The target was a peroxiredoxin from the TACK group, with the sequence: MTIFVSRVCSEKVEKKNKLAIIAWSGTVDKLYPVAILSSAAAAGGWEVEVFFTFWGLNAIRKEMLNAPPKISADFAEYGPAVAQAIKQMNFPAWHELLRQAKAMGNVRVYACSTTMEMFGIKDKSALADFVDDVVGAATFLERAKDAAVTLFI

The starting binder was a nanobody (VHH), with the sequence: EVQLVESGGGLVQAGGSLRLSCAASGFTVSTNAMTWYRQAPGKEREWVAAIWPGGIIKYADSVKGRFTISRDNSKNTVYLQMNSLKPEDTAVYYCNVVAKGPSGKYEKYWGQGTQVTVSS

Computed backbone of the complex, before any changes:
Amino acid sequence: MTIFVSRVCSEKVEKKNKLAIIAWSGTVDKLYPVAILSSAAAAGGWEVEVFFTFWGLNAIRKEMLNAPPKISADFAEYGPAVAQAIKQMNFPAWHELLRQAKAMGNVRVYACSTTMEMFGIKDKSALADFVDDVVGAATFLERAKDAAVTLFI
Amino acid sequence: EVQLVESGGGLVQAGGSLRLSCAASGFTVSTNAMTWYRQAPGKEREWVAAIWPGGIIKYADSVKGRFTISRDNSKNTVYLQMNSLKPEDTAVYYCNVVAKGPSGKYEKYWGQGTQVTVSS
């Protein structure tokens, strides 16, 4: 009784060890941070929620995963150097890192329903197999509201 | 076939050191996340240290400054150097990899574990 009453009287929305990422960008210079941060959080036992929207959602279409990677226009002059560094390090593709993160820990991946409608994508079968669900922004916000860290990339 | 074989465990006095090895086959240690876990009797398996592609490393707070994870790509082996050992470090230590299985999907693979016992 006392423990229950104590919890009710002092109940507040507390932050969890949860990382929530809105993955808006569709270029590898932005997508690598999404994968790397997800991996680090998963390794530390955090929950990870990743919401792919707009150009980020475009980048997880099955055909786009096999296409040559693109770097943002702001950093286009560094593209050859980045490509060479990835090759020399034998660094995995960003989506392979995200697949590893998902297998390592509690990483949930969502696709934006509104963006799917905009791009004429009928269901998640056209998207990478690591996508768990198709949701709207309101649903994602409910899942993210107690995250200790939220990022827009 | 993915396989992990841990070795290097044993009995050591508090303050001592041990080096654990995890020999890997069926994948390349440099392109997969490799993790050490430990499990004391009656407790849940606890994350200890990890090394990712590119050499990114993270430690649990309880071992930071005392343990060092590393890898030798030529031997396809991951190490855990454990210094300043405490009785609280007593556990079975497991090597883990997230690697592609026969299905082409990433799955967790575990070694058999190696016992570390730290006497006071």

Residues are numbered sequentially along each chain, not by an antibody scheme. The target site consisted mainly of two helical stretches, I36 to G44, rich in small side chains, and E96 to M104, along with loop residues N90 to P92. Binder W47, W52 and I56 lay against the first stretch, and binder P53 met target F91, P92 and L97. In CDR1, T31 and A33 made backbone hydrogen bonds with target Q100. CDR3 covered the second stretch with V98, Y106 and K108, while its K100 formed a salt bridge with target E96. All structures and mutational effects came from computation, and none was measured experimentally.

The first mutant combined N to D at position 32, G to K at position 54 and K to F at position 105, and predicted affinity decreased sharply. The original residues had made little or no contact with the target. The mutant could not be placed reliably, so the cause was unclear, and the starting design remained the baseline.

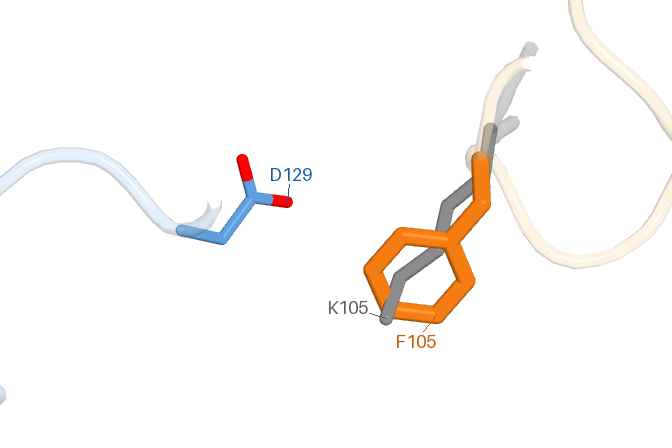
K to F at position 105 near target D129, with the mutant overlaid on the earlier pose, the old side chain in gray, the new in orange and the target in blue. Throughout, dashed lines are the polar contacts of just the one model drawn; the text follows the consensus of the predictions, so the two can differ.

Changing W to F at position 52 increased predicted affinity. In CDR2, the tryptophan had rested against target S39, A40, A43 and M104, and phenylalanine retained all but A40. The smaller ring may have fitted this shallow, largely nonpolar surface more comfortably. This mutant became the baseline.

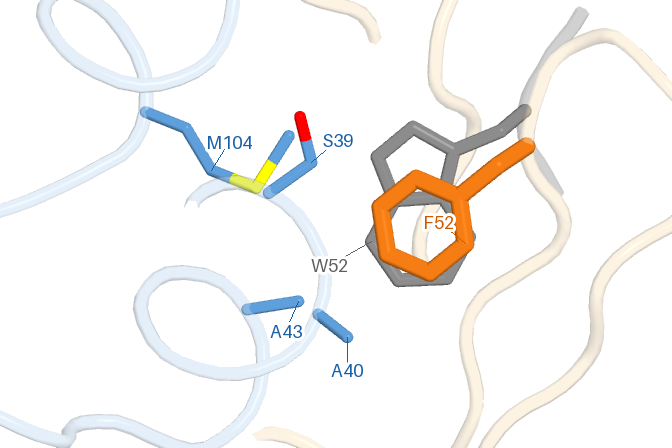
W to F at position 52, with target S39, A40, A43 and M104.

Predicted affinity decreased with N to S at position 32, F to L at position 52 and P to Y at position 53. Leucine kept the phenylalanine's partners, while tyrosine hydrogen-bonded to target S39 but gave up F91 and P92. The backbone bonds between CDR1 and target Q100 also disappeared, which may have outweighed the gains. The baseline was kept.

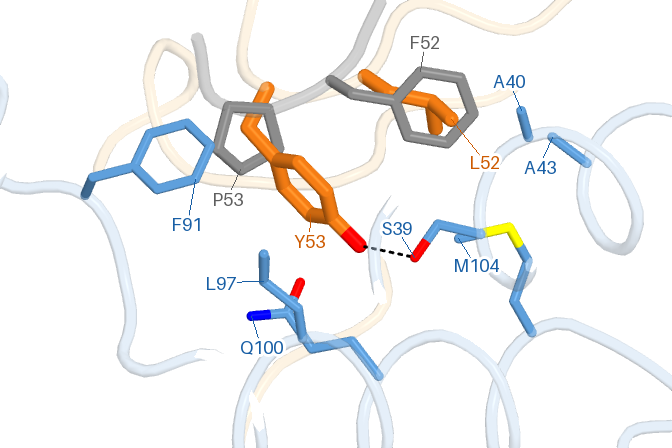
P to Y at position 53 and F to L at position 52, with target residues including S39, L97 and Q100.

G to D at position 54 also decreased predicted affinity and was dropped. Glycine had only grazed target F91, whereas aspartate lay against it. A carboxylate probably gained too little from an aromatic neighbour to repay the cost of shedding water.

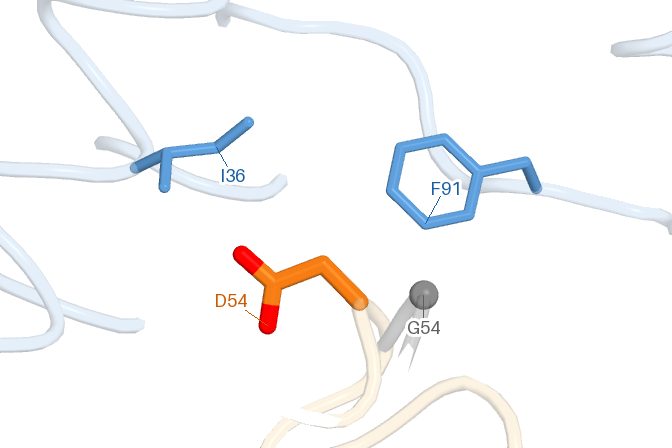
G to D at position 54, with target I36 and F91.

A large decrease in predicted affinity followed P to F at position 53, K to N at position 58 and V to I at position 98. The proline had met target F91, P92 and L97, the lysine G44, and the valine Q100, A103 and M104. Without a dependable model of the complex, no single mutation could be blamed, and none was retained.

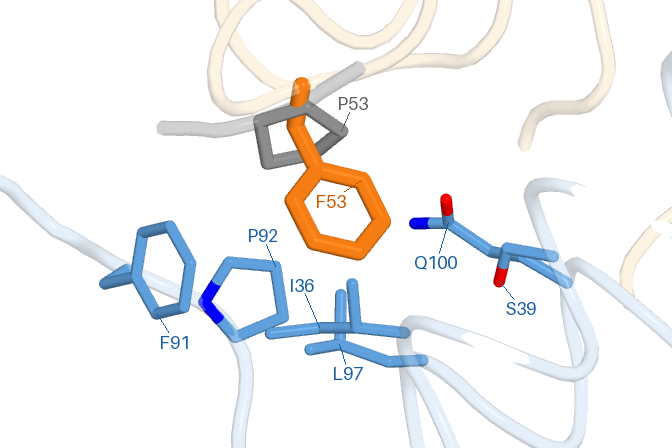
P to F at position 53, with target residues including F91, P92 and L97.

The next mutant carried A to S at position 50, I to T at position 56 and K to R at position 58, and predicted affinity increased. Where lysine had rested on target G44, arginine lay against A40 and hydrogen-bonded to its backbone, which small side chains tend to leave accessible. Binder W47 gained a hydrogen bond to the backbone of target A43. Position 50 still only brushed that residue, threonine loosened the contact with target I36, and binder P53 left target F91. The backbone bonds plausibly explained the gain, although no mutation was tested alone. All three entered the baseline.

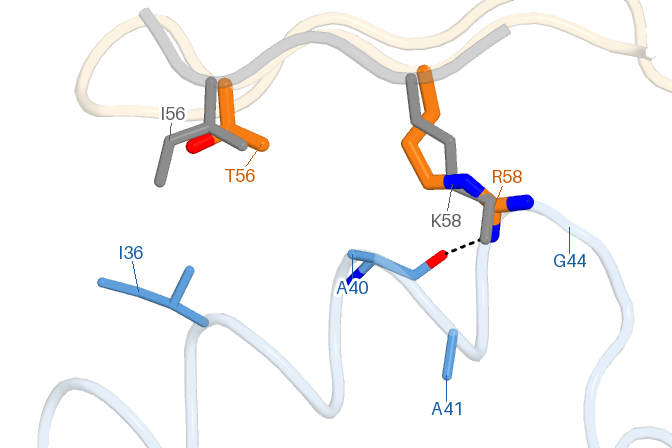
K to R at position 58 and I to T at position 56, with target I36, A40, A41 and G44.

Y to A at position 106 greatly decreased predicted affinity, so the baseline stood. This CDR3 tyrosine had hydrogen-bonded to target E96 while lying across R99 and Q100. Alanine reached only R99, presumably being too short to span that face of the helix.

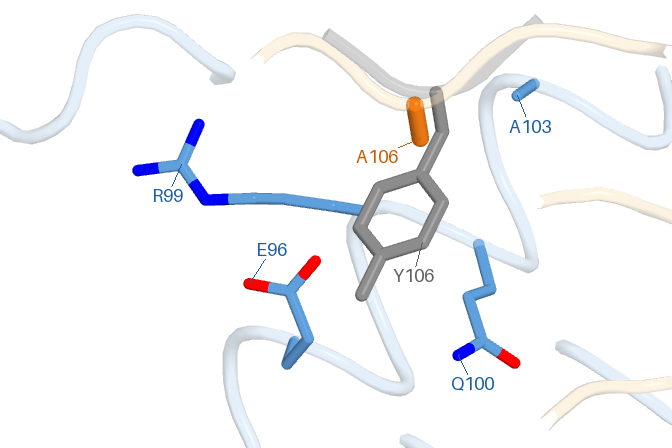
Y to A at position 106, with target E96, R99, Q100 and A103.

With N to Q at position 32, predicted affinity decreased. The longer amide formed a hydrogen bond with target Q100, which asparagine had scarcely reached. Binder T31 shifted from target P92 to N90, and binder P53 regained target F91. These contacts did not explain the decrease, and asparagine was retained.

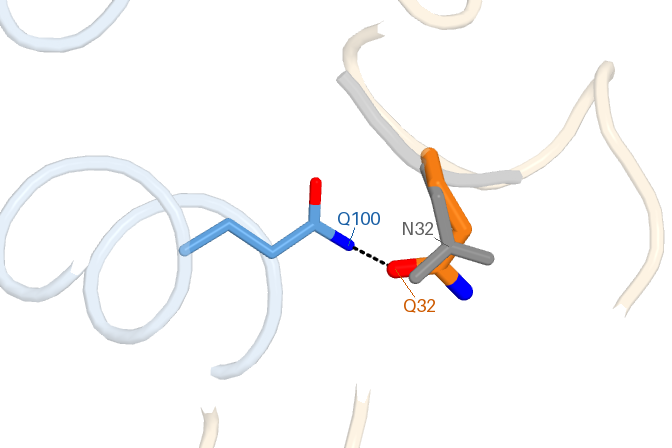
N to Q at position 32, with target Q100.

Predicted affinity decreased steeply for Y to S at position 106, which was discarded. Serine preserved the hydrogen bond to target E96 but lost R99 and Q100, suggesting that a hydroxyl without the ring was insufficient.

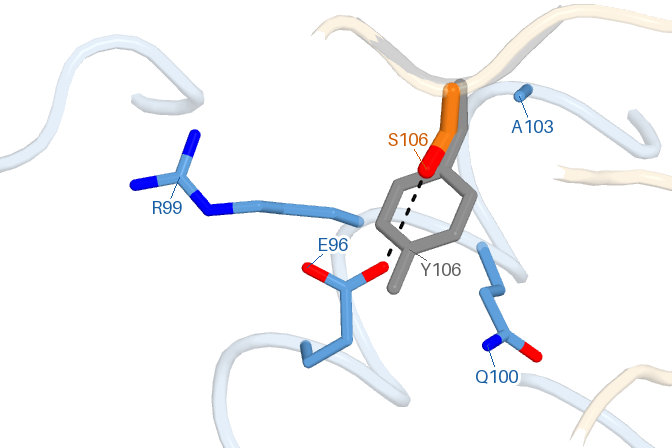
Y to S at position 106, with target E96, R99, Q100 and A103.

Combining F to N at position 52, P to I at position 53 and Y to S at position 106 strongly decreased predicted affinity. No reliable pose emerged, and the baseline was unchanged. The serine had already been costly alone, and asparagine probably offered a poor substitute for the ring covering target A40, A43 and M104.

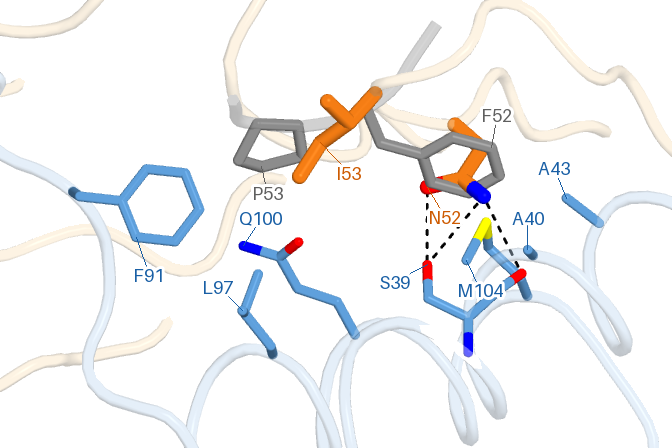
F to N at position 52 and P to I at position 53, with target residues including A43, L97 and M104.

P to I at position 53, G to W at position 54 and V to I at position 98 together produced a large decrease in predicted affinity and were set aside. Tryptophan reached target I36, F91 and L97, position 53 exchanged L97 for F91, and position 98 kept its partners. As in the mutant with tyrosine at 53, the CDR1 backbone bonds to target Q100 were lost, so added bulk in CDR2 may have displaced the neighbouring loop.

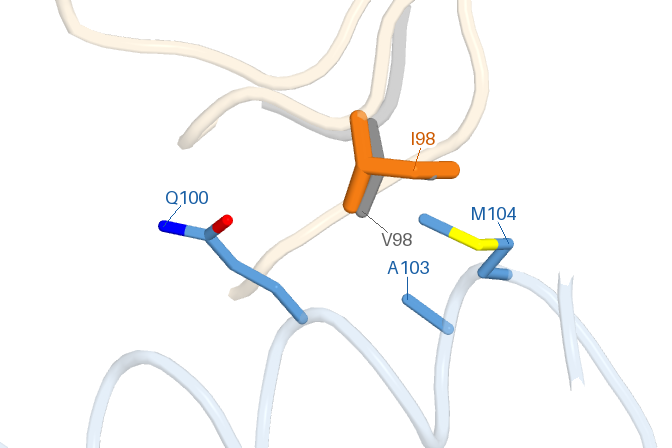
V to I at position 98, with target Q100, A103 and M104.

Y to R at position 106 decreased predicted affinity substantially and was not adopted. Arginine could in principle pair with target E96, but it would also bring positive charge close to target R99. That explanation remained tentative because the complex could not be modelled with confidence.

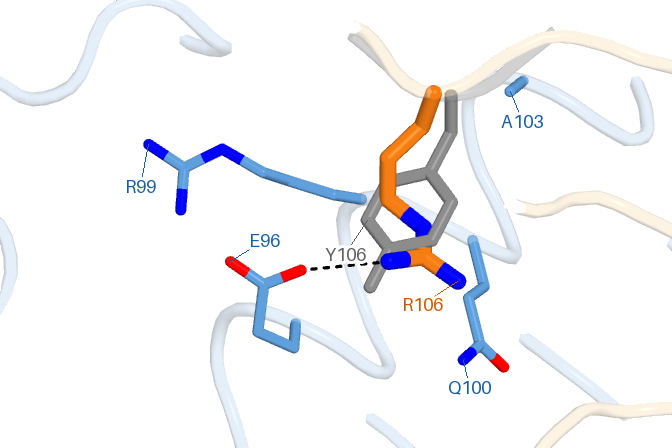
Y to R at position 106, with target E96, R99, Q100 and A103.

For F to T at position 52, P to R at position 53 and R to L at position 58, predicted affinity again decreased sharply, leaving the baseline in place. The mutations removed the rings that met target A43 and L97, along with the side chain bonded to the backbone of target A40. The resulting pose was too uncertain to reveal any replacement contacts.

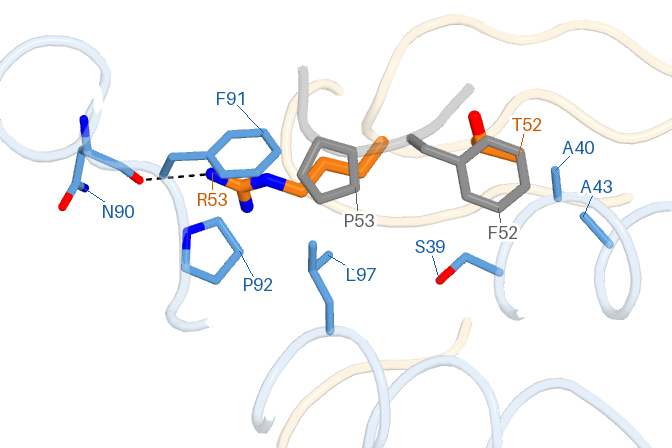
P to R at position 53 and F to T at position 52, with target residues including S39, A43, P92 and L97.

Y to W at position 106 brought a large decrease in predicted affinity and was rejected. Tryptophan still hydrogen-bonded to target E96 and covered R99 and Q100, so local contacts did not account for the result. Elsewhere, binder W47 lost its bond to the backbone of target A43, perhaps because the larger ring shifted the binder.

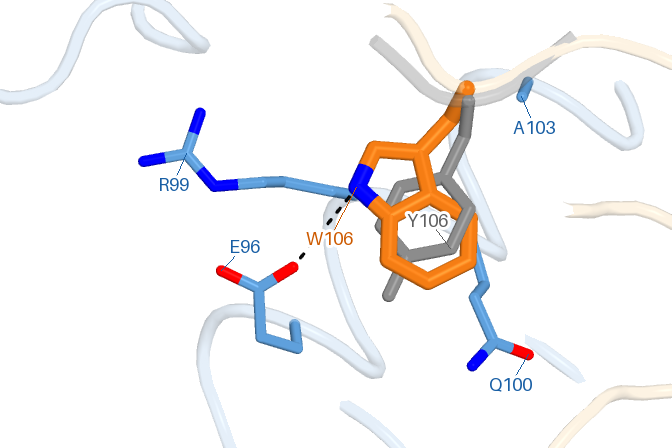
Y to W at position 106, with target E96, R99, Q100 and A103.

Predicted affinity decreased greatly with N to K at position 32, Y to W at position 106 and E to D at position 107. Positions 32 and 107 had little or no target contact before or after. Tryptophan made no hydrogen bond to target E96 this time, binder K100 lost its salt bridge to that residue, and binder F52 parted from target M104. These losses probably contributed, and the baseline was kept.

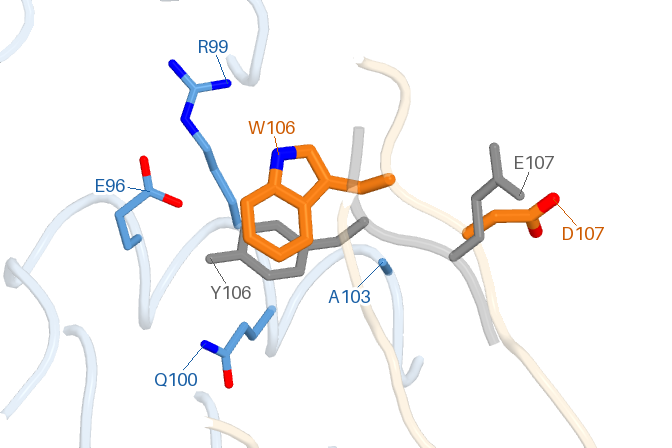
Y to W at position 106 and E to D at position 107, with target E96, R99, Q100 and A103.

E to P at position 107 strongly decreased predicted affinity and was not carried forward. Glutamate had only skimmed target A103 and proline made no lasting contact, but the adjacent binder Y106 lost its hydrogen bond to target E96. Proline restricts the backbone and may have distorted the loop presenting the tyrosine.

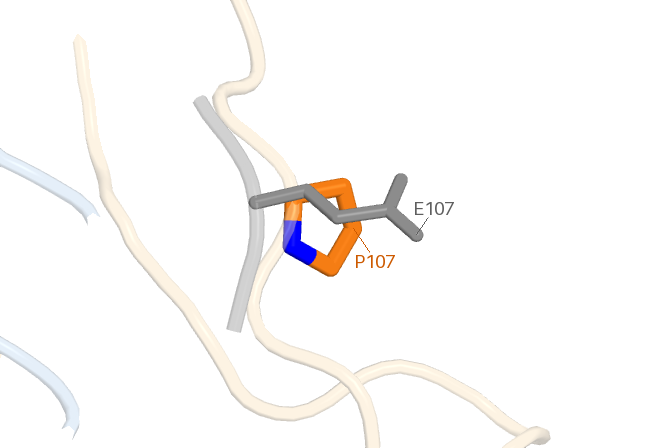
E to P at position 107, with no target residue near enough to be drawn.

After Y to V at position 106, predicted affinity decreased markedly, and tyrosine stayed. Valine maintained contact with target R99 and Q100 but could not hydrogen-bond to E96. Taken with the serine mutant, this suggested that neither packing nor hydrogen bonding sufficed alone.

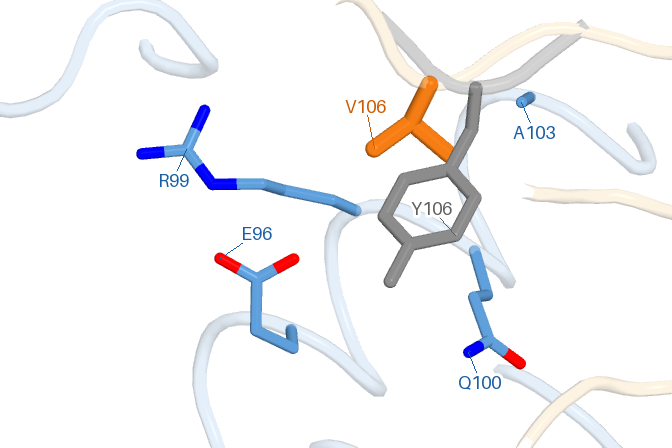
Y to V at position 106, with target E96, R99, Q100 and A103.

S to D at position 50 caused a large decrease in predicted affinity. Both residues made only marginal contact with target A43, but binder W47 lost its hydrogen bond there and its packing against target A43 and G44. A charge in this sheltered position may have unsettled the framework tryptophan, and serine was retained.

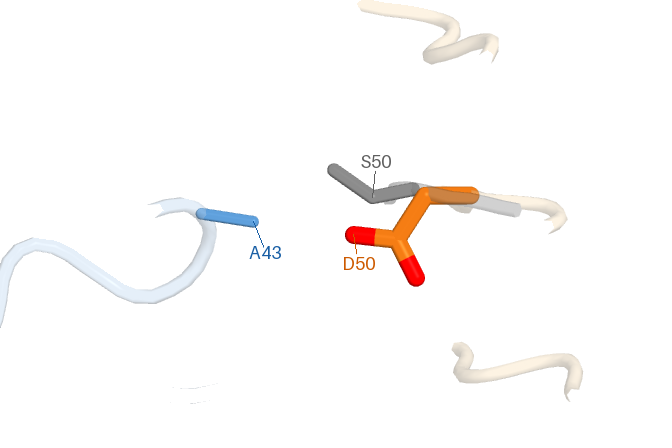
S to D at position 50, with target A43.

The best design overall carried A to S at position 50, W to F at position 52, I to T at position 56 and K to R at position 58. Its interface was modelled with confidence, and its predicted affinity was greatly increased over the start.

Its sequence was: EVQLVESGGGLVQAGGSLRLSCAASGFTVSTNAMTWYRQAPGKEREWVASIFPGGTIRYADSVKGRFTISRDNSKNTVYLQMNSLKPEDTAVYYCNVVAKGPSGKYEKYWGQGTQVTVSS

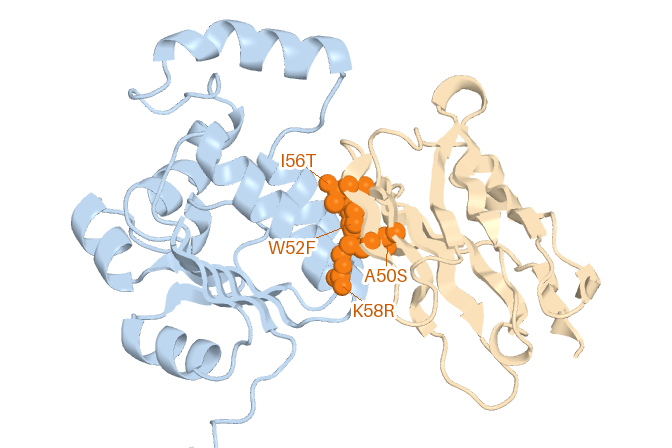
The final complex, with the target in pale blue, the binder in pale orange and side chains that differ from the start as orange spheres.

On the target's alanine-rich helix, the predictions favored a compact aromatic ring at binder position 52 and hydrogen-bond donors able to reach the backbone, supplied by W47 and R58, the latter introduced together with S50 and T56. On the other helix they favored tyrosine at binder position 106, which combined a bond to target E96 with packing on R99 and Q100; every replacement tried, even tryptophan, fared far worse. Binder V98, K100 and K108 completed that face, P53 met target P92 and L97, and T31 and A33 held target Q100 through backbone bonds. The predictions disfavored aspartate at binder positions 50 and 54, glutamine at 32, proline at 107 and every combination that enlarged position 53. Added contacts appeared to be worth little when they disturbed the hydrogen bonds already in place.